The target is a DUF1330 domain-containing protein from the Terrabacteria group.

Target sequence: MTIYALNLFDIADRDEYLAYSKRSPAEVGKHGGRVVALGQFNDSITGDIEPRKVLILVEWDSREAFDSYRDDPELADLHAHRENGSSSYIWHLFDRLDDLRPLLKIQ

Starting nanobody: EVQLVESGGGLVKPGGSLRLSCAASGRPISRFTMAWFRQAPGKEREFVSAITRGGSTDYADSVKGRFTISRDNAKNSLYLQMNSLRAEDTAVYYCAASYVDILSDWEDYYNYWGQGTLVTVSS

A model of the two together, with the target as the first chain:
């Protein structure tokens, strides 16, 4: 089942995050993912979490595809760049829906 | 791996038209955002146009209204229709593919590149 991975974080080290961002689109793609949205923080309207400054939404072919990217030992150095380049990292997974009927209990 | 091969370049007079093609093999282009870049002699490579998997498009200001990007996923091909050509459009044109499915002019997002096709616009 196709999933979304929500990434909300701050850039803590620009050079480390740049090193990550130069390689990660290709490695994400090889593992069955694709970036579908990028955002820069604008404003908080409501909410009970501290806002993060960067939004990245990644669509993965499946949970297994995401796990293979996260757990690939050949990408340990790449994941280190992400971890060193970012802070306050939120990484949440969601099942992709075509519409809200499953959540609203509608046929 | 996807391989990209451009074609359709050539010599054309100012005001003329050309249609560039990019044939892909290895993987379906339906997996990618596709783009055209170009490099004039002695200049840095520059963004021309991009089209997402869903068909959203963007254009460099210098080509907006004159060039049209399109894709045909069934033929595994990308196209650039170039109208009202100017001397400043003279360049090698490159096809590129990205796993980042947003409109971006940042070359680092493009994972695969063709060899280029030369377009010369001259009197």
């Amino acid at each position: 089942m196709t999933i979304y991975a929500l990434n909300l974080f701050d850039i803590a080290d620009r050079d480390e995050y740049l090193a990550y961002s130069k390689r990660s689109p290709a490695e994400v793609g090889k593992h069955g993912g694709r970036v579908v949205a990028l955002g820069q923080f604008n404003d908080s309207i409501t909410g009970d979490i501290e806002p993060r400054k960067v939004l990245i939404l990644v669509e993965w072919d499946s949970r297994e595809a995401f796990d293979s990217y996260r757990d690939d030992p050949e990408l340990a150095d790449l994941h280190a760049h992400r971890e060193n380049g970012s802070s306050s990292y939120i990484w949440h997974l969601f099942d992709r829906l075509d519409d809200l009927r499953p959540l609203l209990k509608i046929q | 791996e996807v391989q990209l091969v451009e074609s359709g370049g050539g010599l054309v007079k100012p005001g003329g038209s050309l249609r560039l093609s990019c044939a892909a093999s290895g993987r379906p282009i339906s997996r990618f955002t596709m783009a055209w870049f170009r490099q004039a002699p002695g200049k840095e490579r520059e963004f021309v146009s991009a089209i997402t998997r869903g068909g959203s498009t963007d254009y460099a200001d210098s080509v907006k209204g004159r060039f049209t990007i399109s894709r045909d996923n069934a033929k595994n091909s990308l196209y650039l229709q170039m109208n009202s050509l100017r001397a400043e459009d003279t360049a090698v044109y490159y096809c590129a593919a990205s796993y980042v499915d947003i409109l971006s002019d940042w070359e680092d997002y493009y994972n695969y590149w063709g060899q280029g096709t030369l377009v010369t616009v001259s009197s």

Every structure and every effect on binding here is computed, not measured.

The first variant puts threonine in place of Ile102 in the nanobody's CDR3 loop (numbering is sequential along each chain), and predicted binding is weaker. Isoleucine rests against the target's Val36, Ala37 and Leu38, a hydrophobic stretch of strand. Threonine is smaller and carries a hydroxyl, which probably suits that surface poorly, though the variant yields no reliable structure to check. The starting design remains the parent, the best design so far, on which each new variant is built.

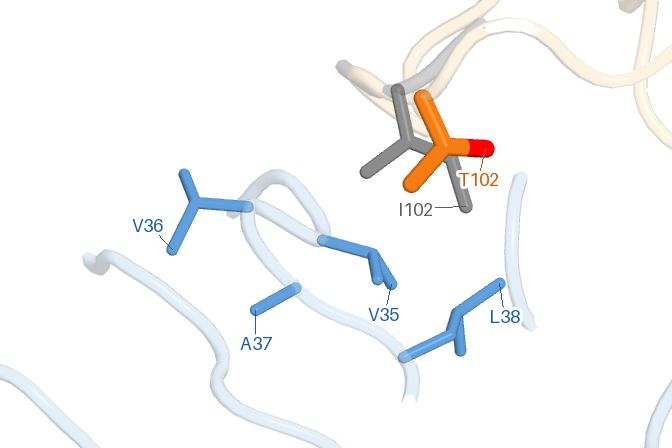
Threonine in place of Ile102 beside target Val35 to Leu38, with the old side chain gray, the new one orange and target residues blue. In every panel, a dashed line is a polar contact in that particular model; the discussion ignores those that don't recur across predictions.

Four CDR3 mutations come together: valine in place of Tyr99, threonine in place of Ile102, tyrosine in place of Trp106 and serine in place of Asp108. The variant comes out far behind in the prediction. The original residues touch the target's Gly29, hydrophobic strand, Leu18 and Lys22, respectively, so much of the interface changes at once. No dependable binding geometry emerges, and only Thr102 has been shown to hurt by itself.

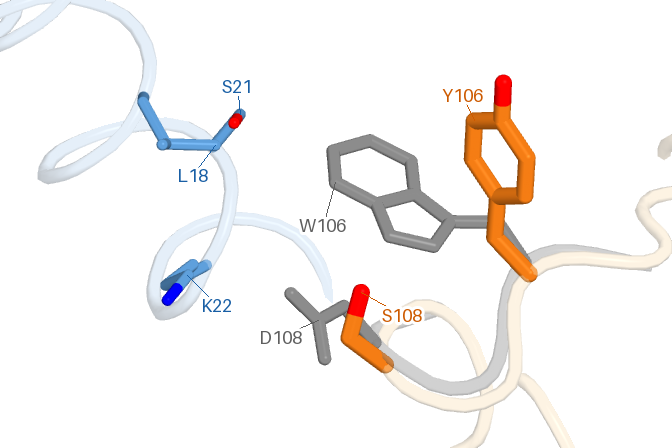
Serine in place of Asp108 and tyrosine in place of Trp106, overlaid on the parent's pose near target Leu18, Ser21 and Lys22.

Tryptophan in place of Tyr109, also in CDR3, is predicted to strengthen binding. Like tyrosine, it lies against the target's Pro25 and Leu38, bridging helix and strand, but it adds a hydrogen bond to the backbone of target Ser21. That bond and the broader ring plausibly explain the gain. Trp109 is carried forward.

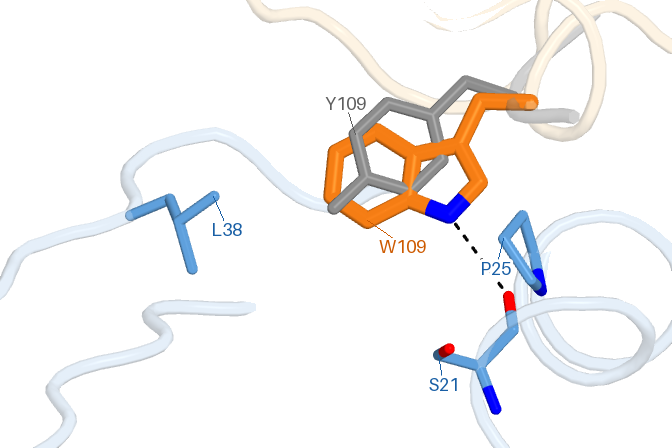
Tryptophan in place of Tyr109, with target Ser21, Pro25 and Leu38.

With tyrosine in place of both Trp106 and Asp108, and phenylalanine in place of Asn111, predicted binding is much weaker. In the parent these CDR3 residues meet the target's helical Leu18, Lys22 and Ala26, with Asp108 forming a salt bridge to the lysine. The variant gives up that charge and reshapes all three side chains, but it cannot be placed reliably on the target, so the cause stays open.

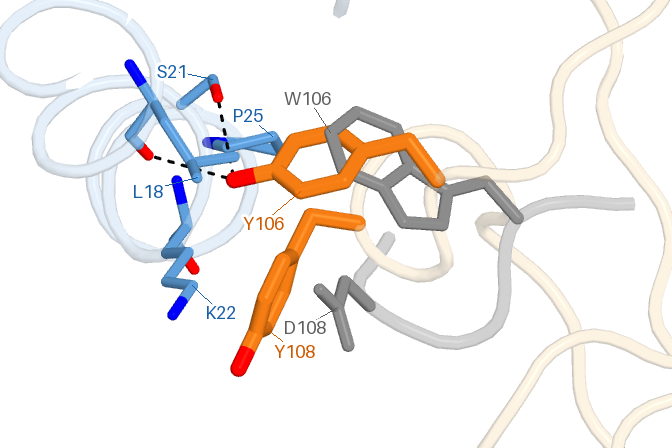
Tyrosines in place of Trp106 and Asp108, near target Leu18, Ser21, Lys22 and Pro25.

Valine in place of Asn111 comes out ahead in the prediction. Both side chains touch the target's Ala26, so the difference probably lies in the quality of the contact: alanine offers only a methyl group, a better partner for a small hydrocarbon than for a polar amide. Val111 joins Trp109 in the parent.

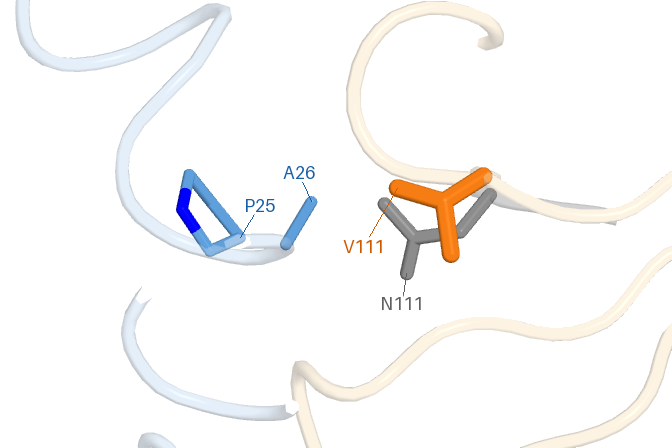
Valine in place of Asn111, beside target Pro25 and Ala26.

The next variant has histidine in place of Tyr99, tyrosine in place of Asp108 and asparagine in place of Val111. Predicted binding is weaker. His99 stays on the target's Gly29, trades Ala26 for Pro25 and gains a backbone hydrogen bond with Val35. Tyr108 still touches target Lys22 but cannot form the salt bridge, while Asn111 meets Pro25 and Ala26. Undoing the helpful valine is a likely contributor, although the three effects cannot be separated.

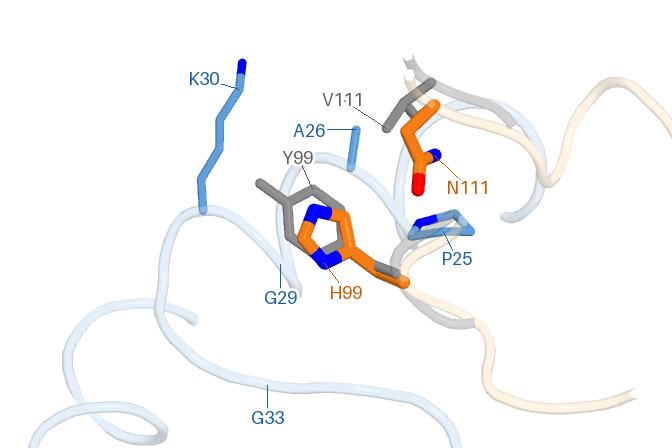
Histidine in place of Tyr99 and asparagine in place of Val111, with target Pro25, Ala26 and Gly29.

Tyrosine in place of Arg53 in CDR2 is combined with phenylalanine in place of Tyr99, leucine in place of Asp101 and phenylalanine in place of Trp106. Together they are predicted to weaken binding greatly. Arg53 lies against the target's Arg34, despite their like charges, and forms a salt bridge with Glu59; Tyr53 makes no lasting contact. Phe99 loses target Ala26, Phe106 shifts from Leu18 to Lys22, and the unchanged Ile102 loses Val36. Leu101 keeps a backbone hydrogen bond to target Val35 and adds contact with Arg34, apparently too little to offset such scattered losses.

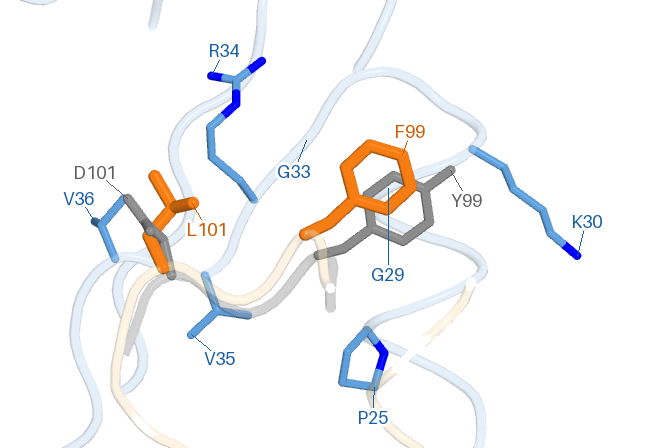
Phenylalanine in place of Tyr99 and leucine in place of Asp101, near target Gly29, Arg34 and Val35.

A variant with asparagine in place of Arg27 in CDR1, methionine in place of Ile102 and aspartate in place of Trp109 falls far behind in the prediction. Arg27 has no stable contact to lose, but the other two positions cover the target's hydrophobic strand and Pro25. Replacing a large ring with a small charged group there seems especially costly. With no trustworthy model of the complex, that remains an inference.

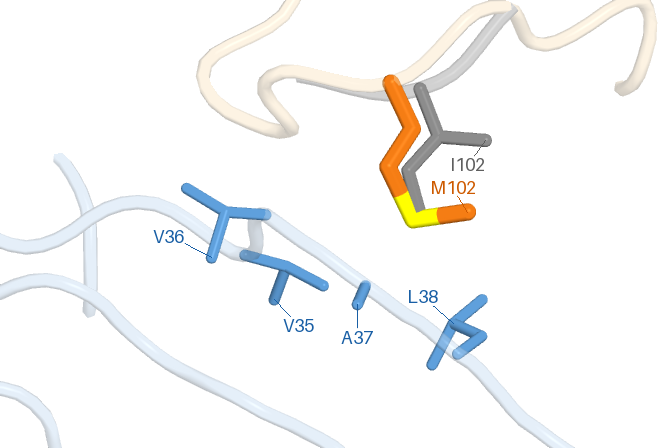
Methionine in place of Ile102, beside target Val35 to Leu38.

Predicted binding is weaker with lysine in place of Arg27, tyrosine in place of Arg53, histidine in place of Tyr99 and alanine in place of Asp101. Position 27 remains out of steady contact. Tyr53 touches the target's Arg34 but lacks the bridge to Glu59, and His99 gives up Ala26. Ala101 keeps the backbone bond to target Val35 and picks up Arg34 and Val36. Elsewhere, the nanobody's Val100 and Trp109 lose target Val35 and Leu38, respectively, suggesting that the loop sits less snugly.

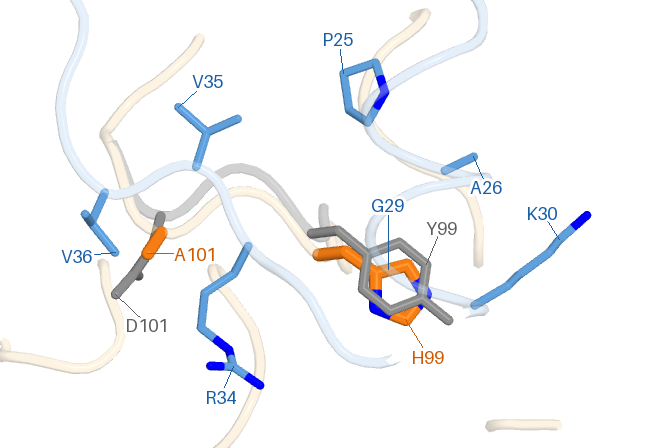
Histidine in place of Tyr99 and alanine in place of Asp101, with target Ala26, Gly29 and Arg34 to Val36.

On its own, histidine in place of Tyr99 is predicted to weaken binding. Tyrosine reaches both Ala26 and Gly29 on the target helix, whereas histidine reaches only Gly29. In this parent the smaller ring appears to cover less surface and gain nothing in return, so Tyr99 stays.

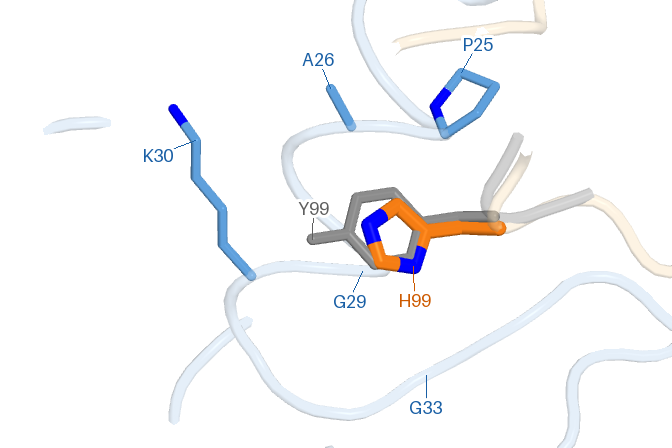
Histidine in place of Tyr99, near target Pro25, Ala26 and Gly29.

Another variant brings leucine in place of Thr33 in CDR1, histidine in place of Tyr99, valine in place of Ile102 and tyrosine in place of Trp109. It comes out ahead in the prediction. His99 now touches the target's Pro25 and Gly29 and makes a backbone hydrogen bond with Val35. Val102 retains target Ala37 and Leu38 but not Val36, and Tyr109 keeps Pro25 and Leu38 without the bond to Ser21. Position 33 has no persistent target contact before or after.

These contacts do not readily explain the gain, particularly since His99 and Tyr109 were each the poorer option in a direct comparison. Perhaps the combination lets the loop settle differently. All four mutations pass into the parent, alongside Val111.

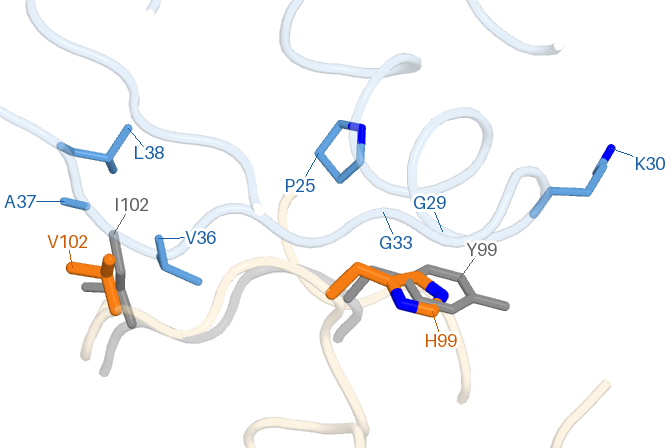
Histidine in place of Tyr99 and valine in place of Ile102, with target Pro25, Gly29 and Val36 to Leu38.

Tyrosine in place of Asp108 leaves predicted binding about the same. Both residues lie against the target's Lys22, aspartate with a salt bridge and tyrosine with a hydrogen bond. The exchange looks roughly even, suggesting that a negative charge is not required here. The parent keeps Asp108.

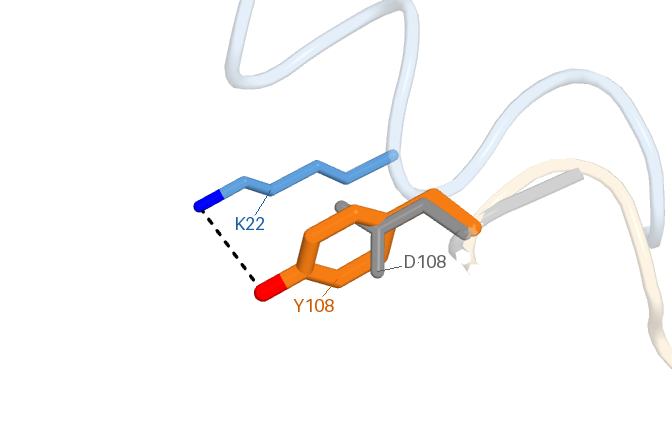
Tyrosine in place of Asp108, beside target Lys22.

With tryptophan in place of His99, predicted binding is far weaker. Contact with the target's Gly29 and the backbone bond to Val35 both survive, but contact with Pro25 disappears. That seems a small loss for so large an effect. The double ring may be too bulky to sit comfortably against the helix, though the contacts alone do not establish this.

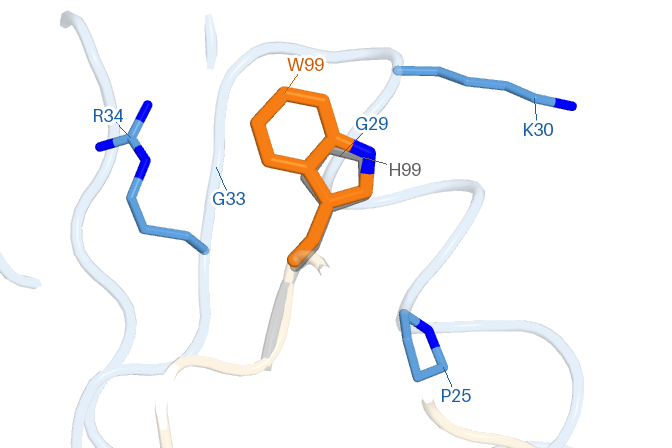
Tryptophan in place of His99, near target Pro25, Gly29 and Gly33.

Histidine in place of Arg27, arginine in place of His99 and leucine in place of Asp101 put the next variant far behind in the prediction. In the parent, Arg27 only grazes the target's Gly29, while His99 and Asp101 both bond to the backbone of Val35. Adding a positive charge and removing a negative one near target Arg34 could be unfavorable, but there is no credible bound structure to confirm it.

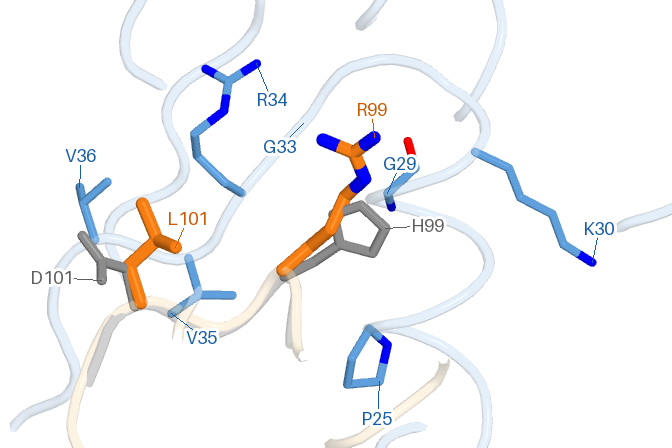
Arginine in place of His99 and leucine in place of Asp101, with target Gly29, Arg34 and Val35.

Proline in place of Arg27 and leucine in place of Ile29, both in CDR1, are paired with tyrosine in place of Asp108. Predicted binding is stronger. Tyr108 again swaps the salt bridge to target Lys22 for a hydrogen bond, and neither new CDR1 residue holds a contact with the target. Nearby, the nanobody's Arg31 loses its salt bridge to target Asp61 but also escapes the like charge of Arg34. Since Tyr108 alone was neutral, the CDR1 mutations probably contribute, perhaps by reshaping their loop. All three are kept.

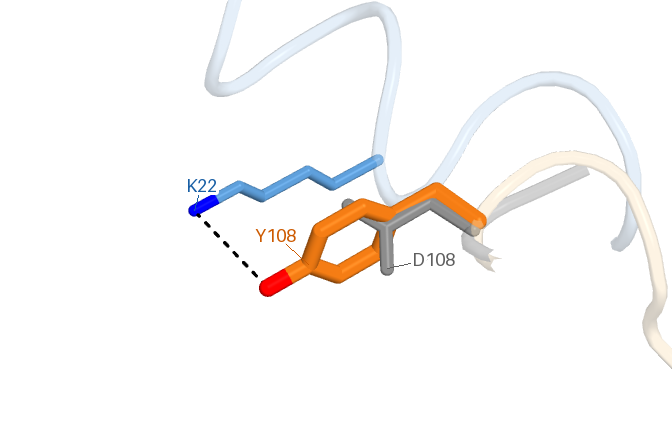
Tyrosine in place of Asp108, shown with target Lys22.

Histidine in place of Tyr109 comes out about level in the prediction. It only brushes the target's Pro25 and Leu38, where tyrosine sits firmly, and neighboring Tyr108 loses its hydrogen bond to target Lys22. The contacts do not explain why this costs so little. Tyr109 remains in the parent.

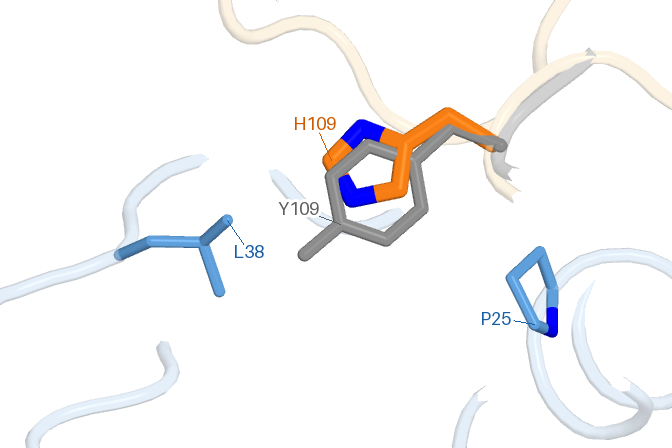
Histidine in place of Tyr109, with target Pro25 and Leu38.

Asparagine in place of Asp58 in CDR2, tyrosine in place of His99 and phenylalanine in place of Val102 are together predicted to weaken binding sharply. Position 58 has no regular target contact in either form. Tyr99 regains the target's Ala26 but loses the backbone bond to Val35, while Phe102 keeps Leu38 and exchanges Ala37 for Val35. The nanobody's Arg53 and Val111 also stop resting on target Arg34 and Pro25, respectively. The two larger rings may push the loop out of position, and the parent is retained.

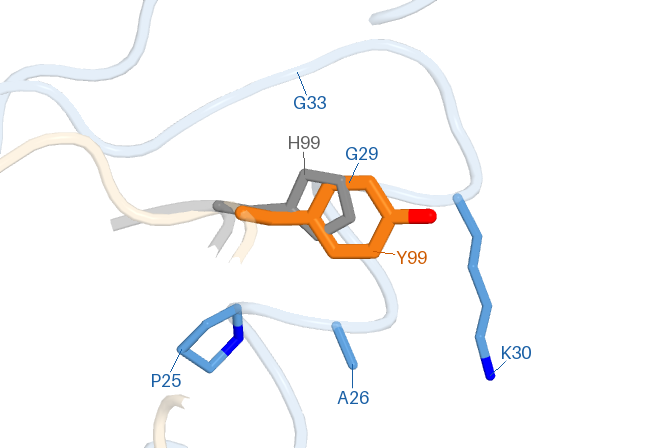
Tyrosine in place of His99, near target Pro25, Ala26 and Gly29.

The best design overall is therefore the one that introduces Pro27, Leu29 and Tyr108 and inherits Leu33, His99, Val102 and Val111. Its predicted binding is far stronger than that of the starting nanobody, and its interface is modelled with confidence.

Final sequence: EVQLVESGGGLVKPGGSLRLSCAASGPPLSRFLMAWFRQAPGKEREFVSAITRGGSTDYADSVKGRFTISRDNAKNSLYLQMNSLRAEDTAVYYCAASHVDVLSDWEYYYVYWGQGTLVTVSS

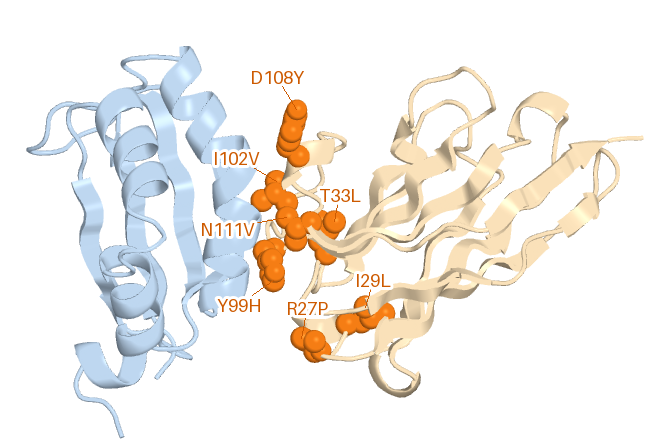
The final complex, with the target pale blue, the nanobody pale orange and side chains that differ from the start as orange spheres.

Against this target, the predictions favor a CDR3 that covers the helical surface from Leu18 to Gly29 while pairing with the strand from Val35 to Leu38. The backbones of nanobody residues 99 and 101 hydrogen-bond to target Val35, and Val100 between them touches Pro25 and Val35. Histidine suits position 99 in the company of Leu33, Val102 and Tyr109, whereas tyrosine does better in the earlier setting, so this position has to be judged with its surroundings. Compact, branched hydrophobic residues are favored at two sites: isoleucine or valine at 102 against the strand, and valine at 111 against target Ala26.

Aromatic residues cover the rest of the helical surface. Trp106 meets target Leu18 and Ser21, and position 109 accepts several rings near Pro25 and Leu38, with tryptophan ahead of tyrosine in their one direct comparison. Position 108 can engage target Lys22 with either aspartate or tyrosine. Outside CDR3, every parent retains Arg53, which forms a salt bridge with target Glu59, and CDR1 residues may matter without touching the target.

The clearest things to avoid, according to the predictions, are polar threonine at 102 and bulky tryptophan at 99. Aspartate at 109, methionine or phenylalanine at 102, and replacements for Arg53, Asp101 or Trp106 also call for caution, although they appear only in combinations, where their individual costs are unknown.